Designing a minibinder for the Obg OCT domain

A loop phenylalanine, with acidic residues close by, marks this site on the OCT domain of the GTPase Obg from Corynebacterium glutamicum. An 83-residue minibinder meets the site mainly through its third helix. All structures and changes in binding described here are computed, and none has been checked by measurement.

Target sequence: VDHRTKGQFQIKPDPEVQGGFIITGEKPERWILQTDFENDEAVGYLADRLAKLGIEDGLRKAGAHVGANVTIGGISFEWEP

Starting binder: SEEERLERIARRVARRLARKAGIREIRRLMIDATGIRSFLEIYSMLRKLVREEAERRGLSEEEAERIIKLAMRFLRRIVREAQ

A model of the two together, with the target as the first chain:
């Protein structure tokens, strides 16, 4: 059953990357799409929003290893908790 | 091949960023610092350089995104090998 907080984003294994994860959700995807990455203040705001959404805690609970590839809204990074 | 071409561009971009920002600062952001904010700062810097390359070379958005991903990997390798 999808609760309101769990419905803000979903984490699932990335079929193309061993040990990787894909994060989806209307909010994180919209926030990334709307961010002007050439504006440092906007990037900082995005970072704060994603952190408050609980993405890092979700990755830890999903079993993500240090260095796991994570993709959100078309951007990918190696997670370091 | 097309992938090899994108990899060559990505290596150039990664080396450009390492030279402009400095290996120590990039290492701090990629290895010493943690969390999403540090990643987004590196991503933002790479995106600016890749946009310049895409305009100059006529790259598609898909090619540019692939180059960013590759450049991130090469940059991490550069920083680790500099230790």
């Amino acid at each position: 059953v999808d609760h309101r907080t769990k419905g803000q984003f979903q984490i699932k294994p990335d079929p193309e990357v061993q040990g990787g994860f894909i994060i989806t959700g209307e909010k994180p995807e919209r926030w990334i799409l709307q961010t002007d990455f050439e504006n440092d203040e906007a990037v900082g705001y995005l970072a704060d929003r994603l952190a408050k959404l609980g993405i890092e805690d979700g990755l830890r609970k999903a079993g993500a290893h240090v260095g796991a590839n994570v993709t959100i809204g078309g951007i990918s990074f190696e997670w370091e908790p | 091949s097309e992938e090899e071409r994108l990899e060559r561009i990505a290596r150039r971009v990664a080396r450009r960023l390492a030279r402009k920002a400095g290996i120590r600062e990039i290492r701090r952001l990629m290895i010493d610092a943690t969390g999403i904010r540090s990643f987004l700062e590196i991503y933002s810097m790479l995106r600016k350089l890749v946009r310049e390359e895409a305009e100059r070379r006529g790259l598609s958005e898909e090619e540019a995104e692939r180059i960013i991903k590759l450049a991130m990997r090469f940059l991490r390798r550069i920083v680790r090998e500099a230790q």

Swaps are always in the binder. Each variant is built on the baseline, the best design so far, and compared with it.

1. Q: What does R37T/S44W/R51N do? A: It ranks worse, so the start remains the baseline. These helix 3 swaps remove salt bridges to target D48 and E38 and replace a serine that hydrogen-bonds to the target F37 backbone. No reliable pose emerges, but lost charge pairing and tryptophan's bulk are plausible causes.

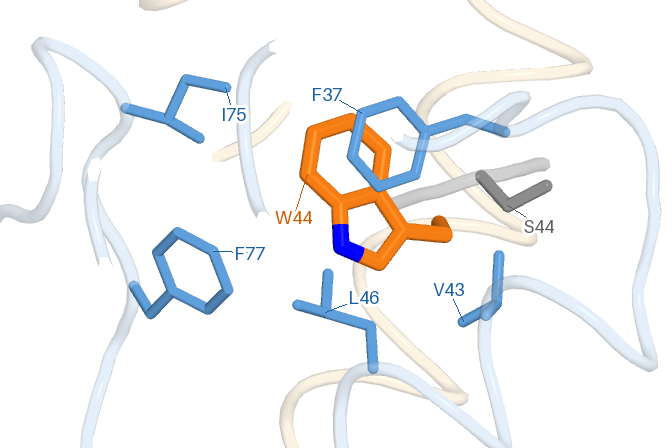
S44W is shown near target F37, V43 and L46, with the old side chain gray, the new one orange and target residues blue. In every panel, a dashed line is a polar contact in that particular model; the description keeps to bonds found in a majority of the models.

2. Q: How does R37I/F39Y fare? A: Binding is predicted to be weaker. Isoleucine cannot reproduce R37's salt bridge to target D48, and tyrosine adds a hydroxyl where F39 lay against target I75, S76 and F77. Either could hurt, though the new contacts are uncertain.

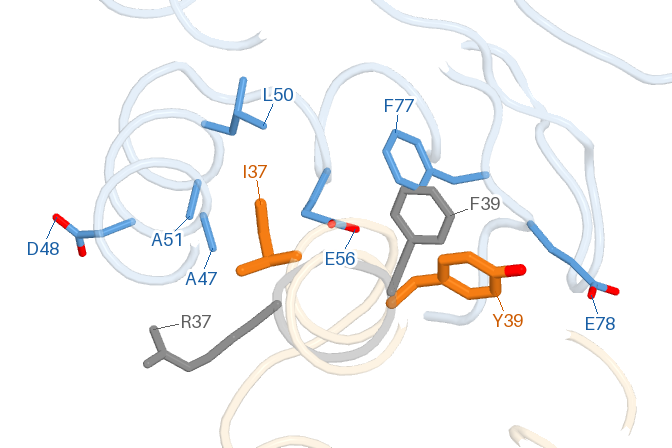
R37I/F39Y is shown with target A47, D48 and F77.

3. Q: What comes of F39R/R47F/E65Q? A: It ranks better and becomes the baseline. R39 lies along target F77, E78 and E80 and hydrogen-bonds to the E78 backbone, so arginine may suit this acidic stretch. F47 keeps the contact with target F37 and adds E38, while Q65 in helix 4 only grazes the target. No swap can be credited alone.

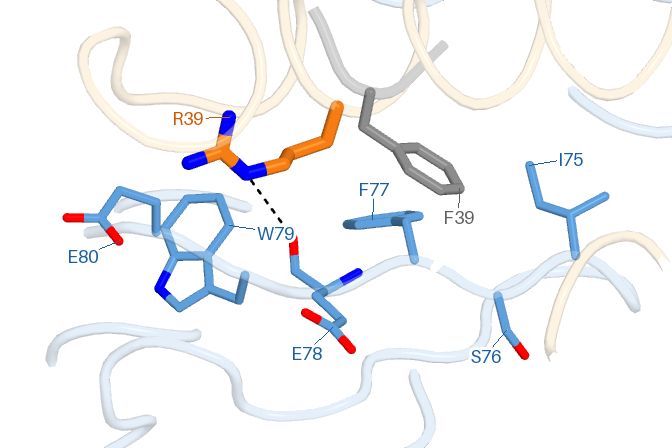
F39R is shown beside target F77, E78 and E80.

4. Q: What about T34G/Y43Q/F47H? A: By the model, it is far less likely to bind, and its placement is unresolved. Loop residue T34 rested on target P81, while Y43 and F47 both met target F37. More polar replacements for those two rings may cover that phenylalanine poorly.

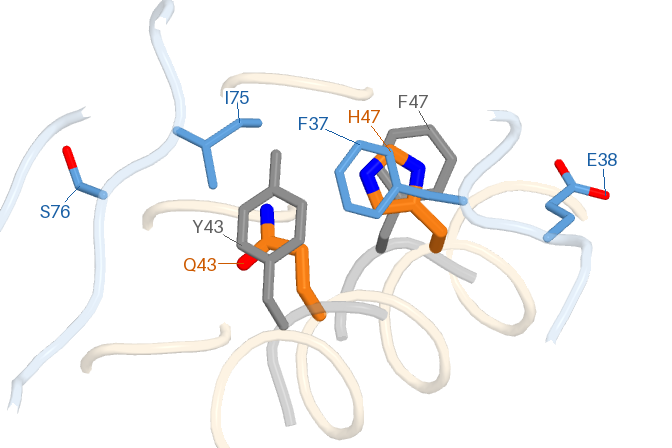
Y43Q/F47H is shown with target F37, E38 and I75.

5. Q: How does R39N/K48R/R51M compare? A: It ranks far worse, with no dependable pose. Asparagine is probably too short to follow R39 along target F77 to E80, and methionine cannot form R51's salt bridge to target E38. K48R preserves the charge that paired with target D40, though in a different shape.

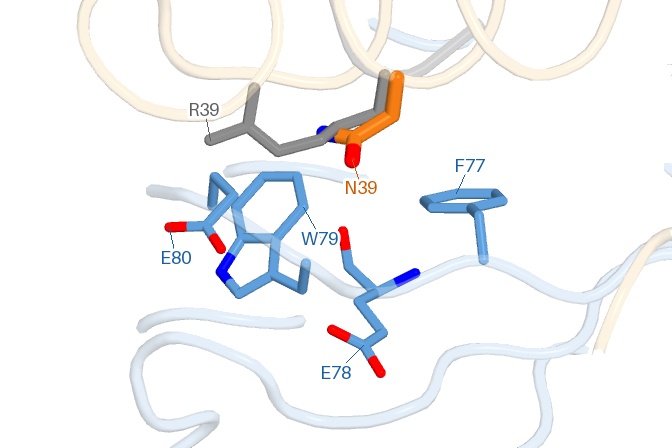
R39N is shown beside target F77 through E80.

6. Q: What happens with G35H/R39F/F47R? A: Much weaker binding is predicted. H35, in the binder's loop, gains contacts with target E56, F77 and W79, but neighboring T34 and I36 lose some packing. The restored F39 gives up the hydrogen bond to target E78, while R47 pairs with target E38. The additions seem not to repay the losses.

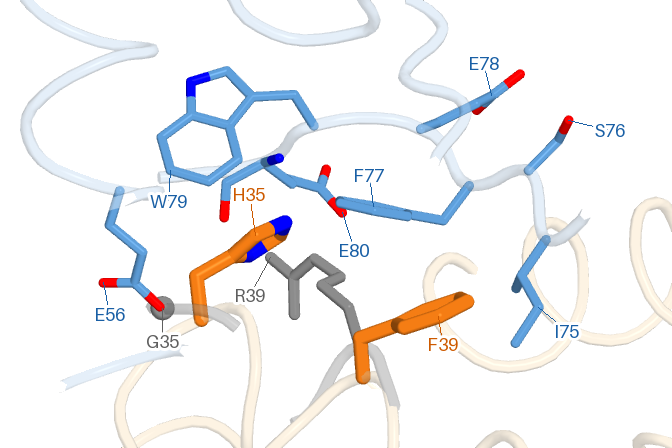
G35H/R39F is shown with target E56, F77 and E80.

7. Q: Where does E7R/T34G/S38A land? A: It ranks far better, and all three swaps enter the baseline. G34 only brushes target P81, where threonine packed, and positions 7 and 38 have no lasting target contact before or after. R39 gains target W79 and a hydrogen bond to the target E80 backbone. Glycine may let the loop settle, but the contacts do not fully explain the gain.

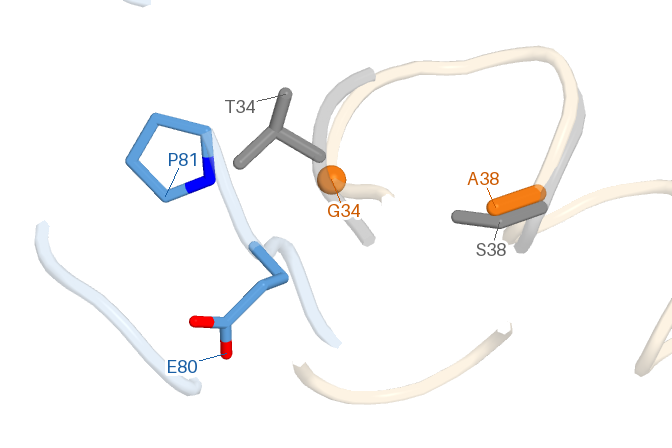
T34G/S38A is shown near target E80 and P81.

8. Q: What does I31E/I36L/K69R do? A: It is predicted to bind far more weakly. L36 trades target A51 for I55 and W79, while binder G35 loses its backbone hydrogen bond to target E80 and R39 leaves target F77 and W79. Leucine's different branching may displace its neighbors. E31 makes no steady contact and may be repelled by target E80, while R69 still meets target S76.

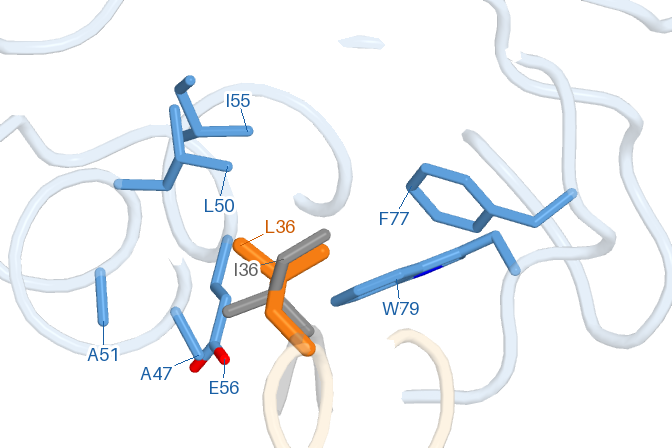
I36L is shown among target L50, A51, I55 and W79.

9. Q: How does M30L/Y43N/K69E fare? A: The model finds it far less likely to bind and cannot place it reliably. M30 only skimmed target E80, whereas Y43 packed against target F37 and I75, and K69 against target S76. Asparagine probably leaves that hydrophobic patch uncovered, and glutamate brings negative charge toward an acidic site.

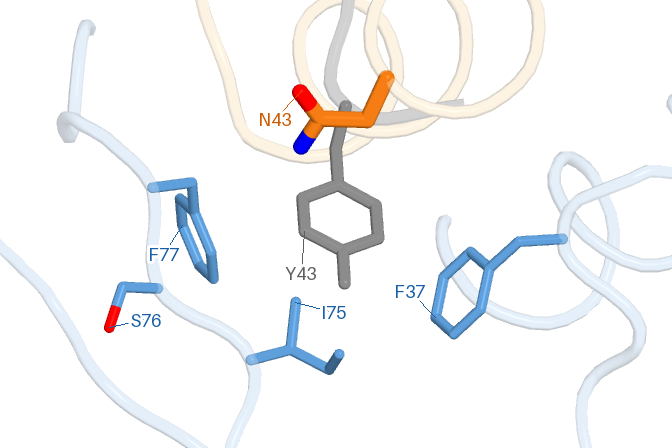
Y43N is shown with target F37, I75 and F77.

10. Q: What follows from G34Y/Y43V/K69V? A: It ranks far worse. Y34 gains packing against target E80 and P81, but V43 scarcely reaches target F37 and I75, and V69 loses target S76. This suggests that position 43 needs size as well as hydrophobicity.

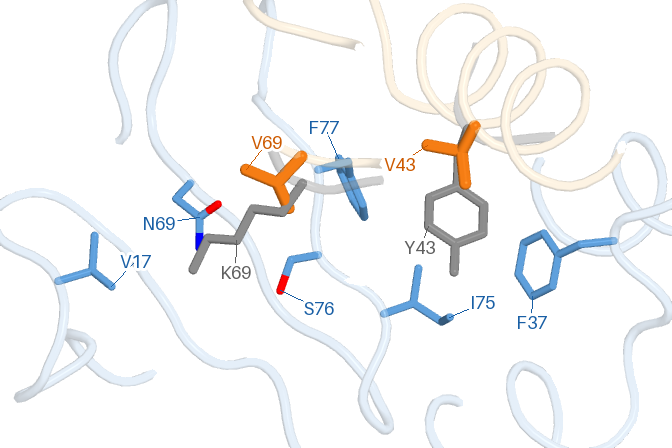
Y43V/K69V is shown with target F37, I75 and S76.

11. Q: What about I36L/F47R/M72R? A: Expected binding is much weaker. L36 again shifts from target A51 toward I55, R47 loses target E38, and R39 loses its hydrogen bond to the target E80 backbone. R72 keeps methionine's contact with target F77 and adds hydrogen bonds and a salt bridge to target E78, apparently without compensating.

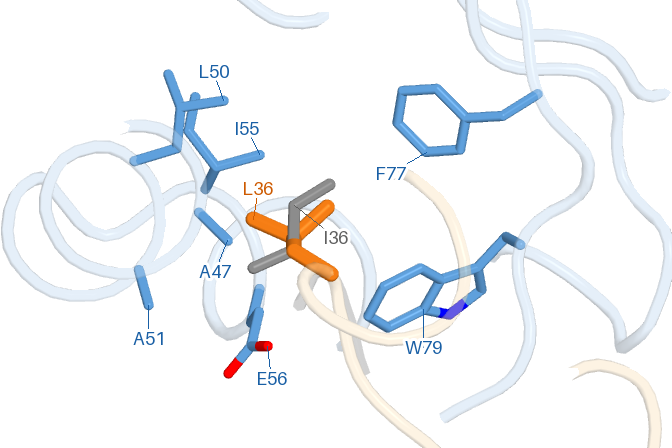
I36L is shown with target A51, I55 and F77.

12. Q: How does G34Y/R80I compare? A: It ranks worse. Y34 rests on target P81, but G35's backbone bond to target E80 and R37's salt bridge to target D48 disappear. Binder position 80 has no steady target contact either way, so a disturbed loop is a plausible cause.

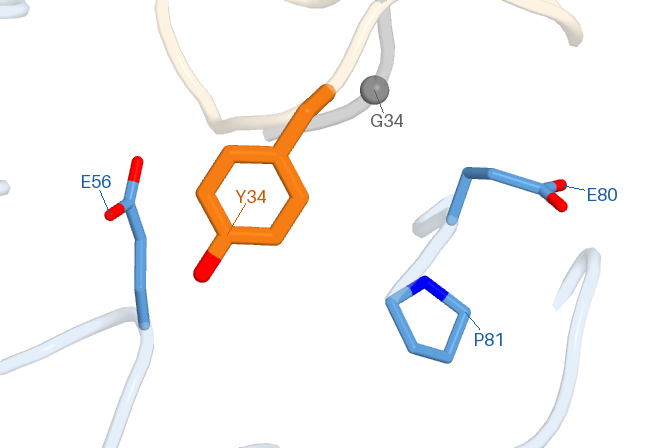
G34Y is shown near target E56, E80 and P81.

13. Q: What happens with I31V/M72A? A: It ranks slightly better and becomes the baseline. V31 in helix 2 grazes target E80 as isoleucine did, and A72 in helix 4 gives up methionine's packing against target F77. That contact seems dispensable, but the contacts leave the small gain unexplained.

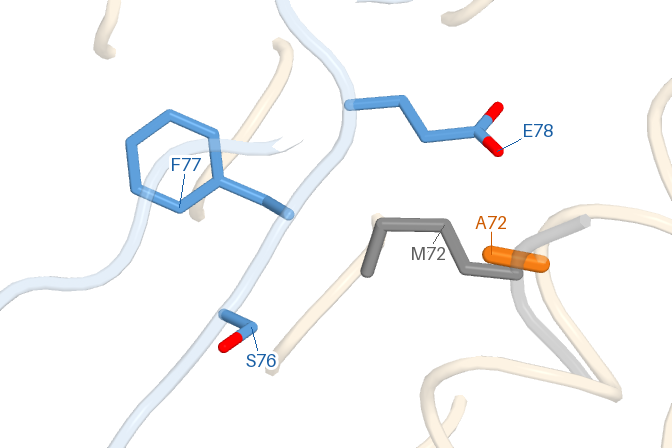
M72A is shown beside target S76, F77 and E78.

14. Q: Where does R37H/K69W land? A: It ranks about the same, and the baseline stays. H37 keeps target A47 and replaces the salt bridge to target D48 with a hydrogen bond. W69 exchanges packing against target S76 for a hydrogen bond to target N69. These trades may roughly balance.

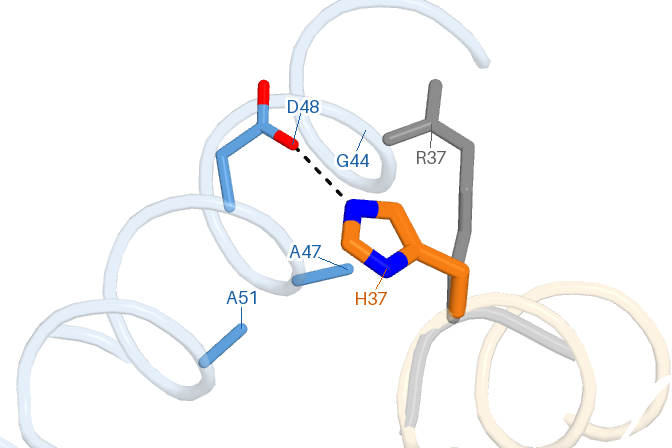
R37H is shown with target G44, A47 and D48.

15. Q: What comes of I36L/F47Y/K69E? A: Weaker binding is predicted. L36 once more exchanges target A51 for I55, Y47 keeps target F37 and E38, and E69 adds a hydrogen bond to target S76. Leucine's shape or the added negative charge may be responsible, but the contacts do not settle it.

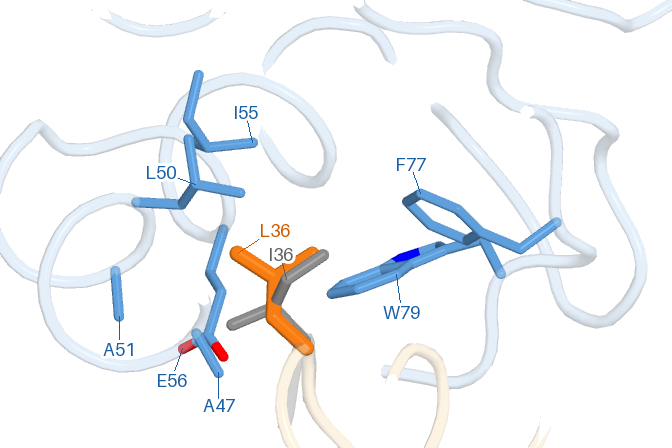
I36L is shown among target A51, I55 and E56.

The best design is variant 13, which ranks far better than the start and carries E7R/I31V/T34G/S38A/F39R/R47F/E65Q/M72A.

Final binder: SEEERLRRIARRVARRLARKAGIREIRRLMVDAGGIRARLEIYSMLFKLVREEAERRGLSEEEAQRIIKLAARFLRRIVREAQ

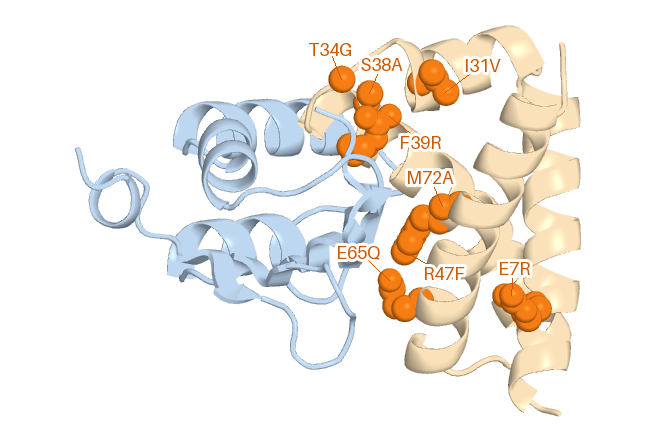
The final complex is shown with the target pale blue, the binder pale orange and side chains that differ from the start as orange spheres.

The predictions favor an interface carried by binder helix 3, although combined swaps leave each position's share uncertain. Hydrophobic I36 sits among target L50, A51, F77 and W79, and L40 meets target L46 and A47. Aromatic Y43 and F47 cover target F37, while small S44 hydrogen-bonds to its backbone. In the preceding loop, glycines at 34 and 35 appear to suit the approach to target E80.

Around this core, the predictions favor long, positive side chains: R39 along target F77 to E80, K48 against target D40, and R76 against target E78 and E80. Position 37 seems to need a polar partner for target D48, whether arginine or perhaps histidine. The predictions argue against leucine at 36, smaller residues at 43, bulky rings in the loop, and glutamate at 31 or 69.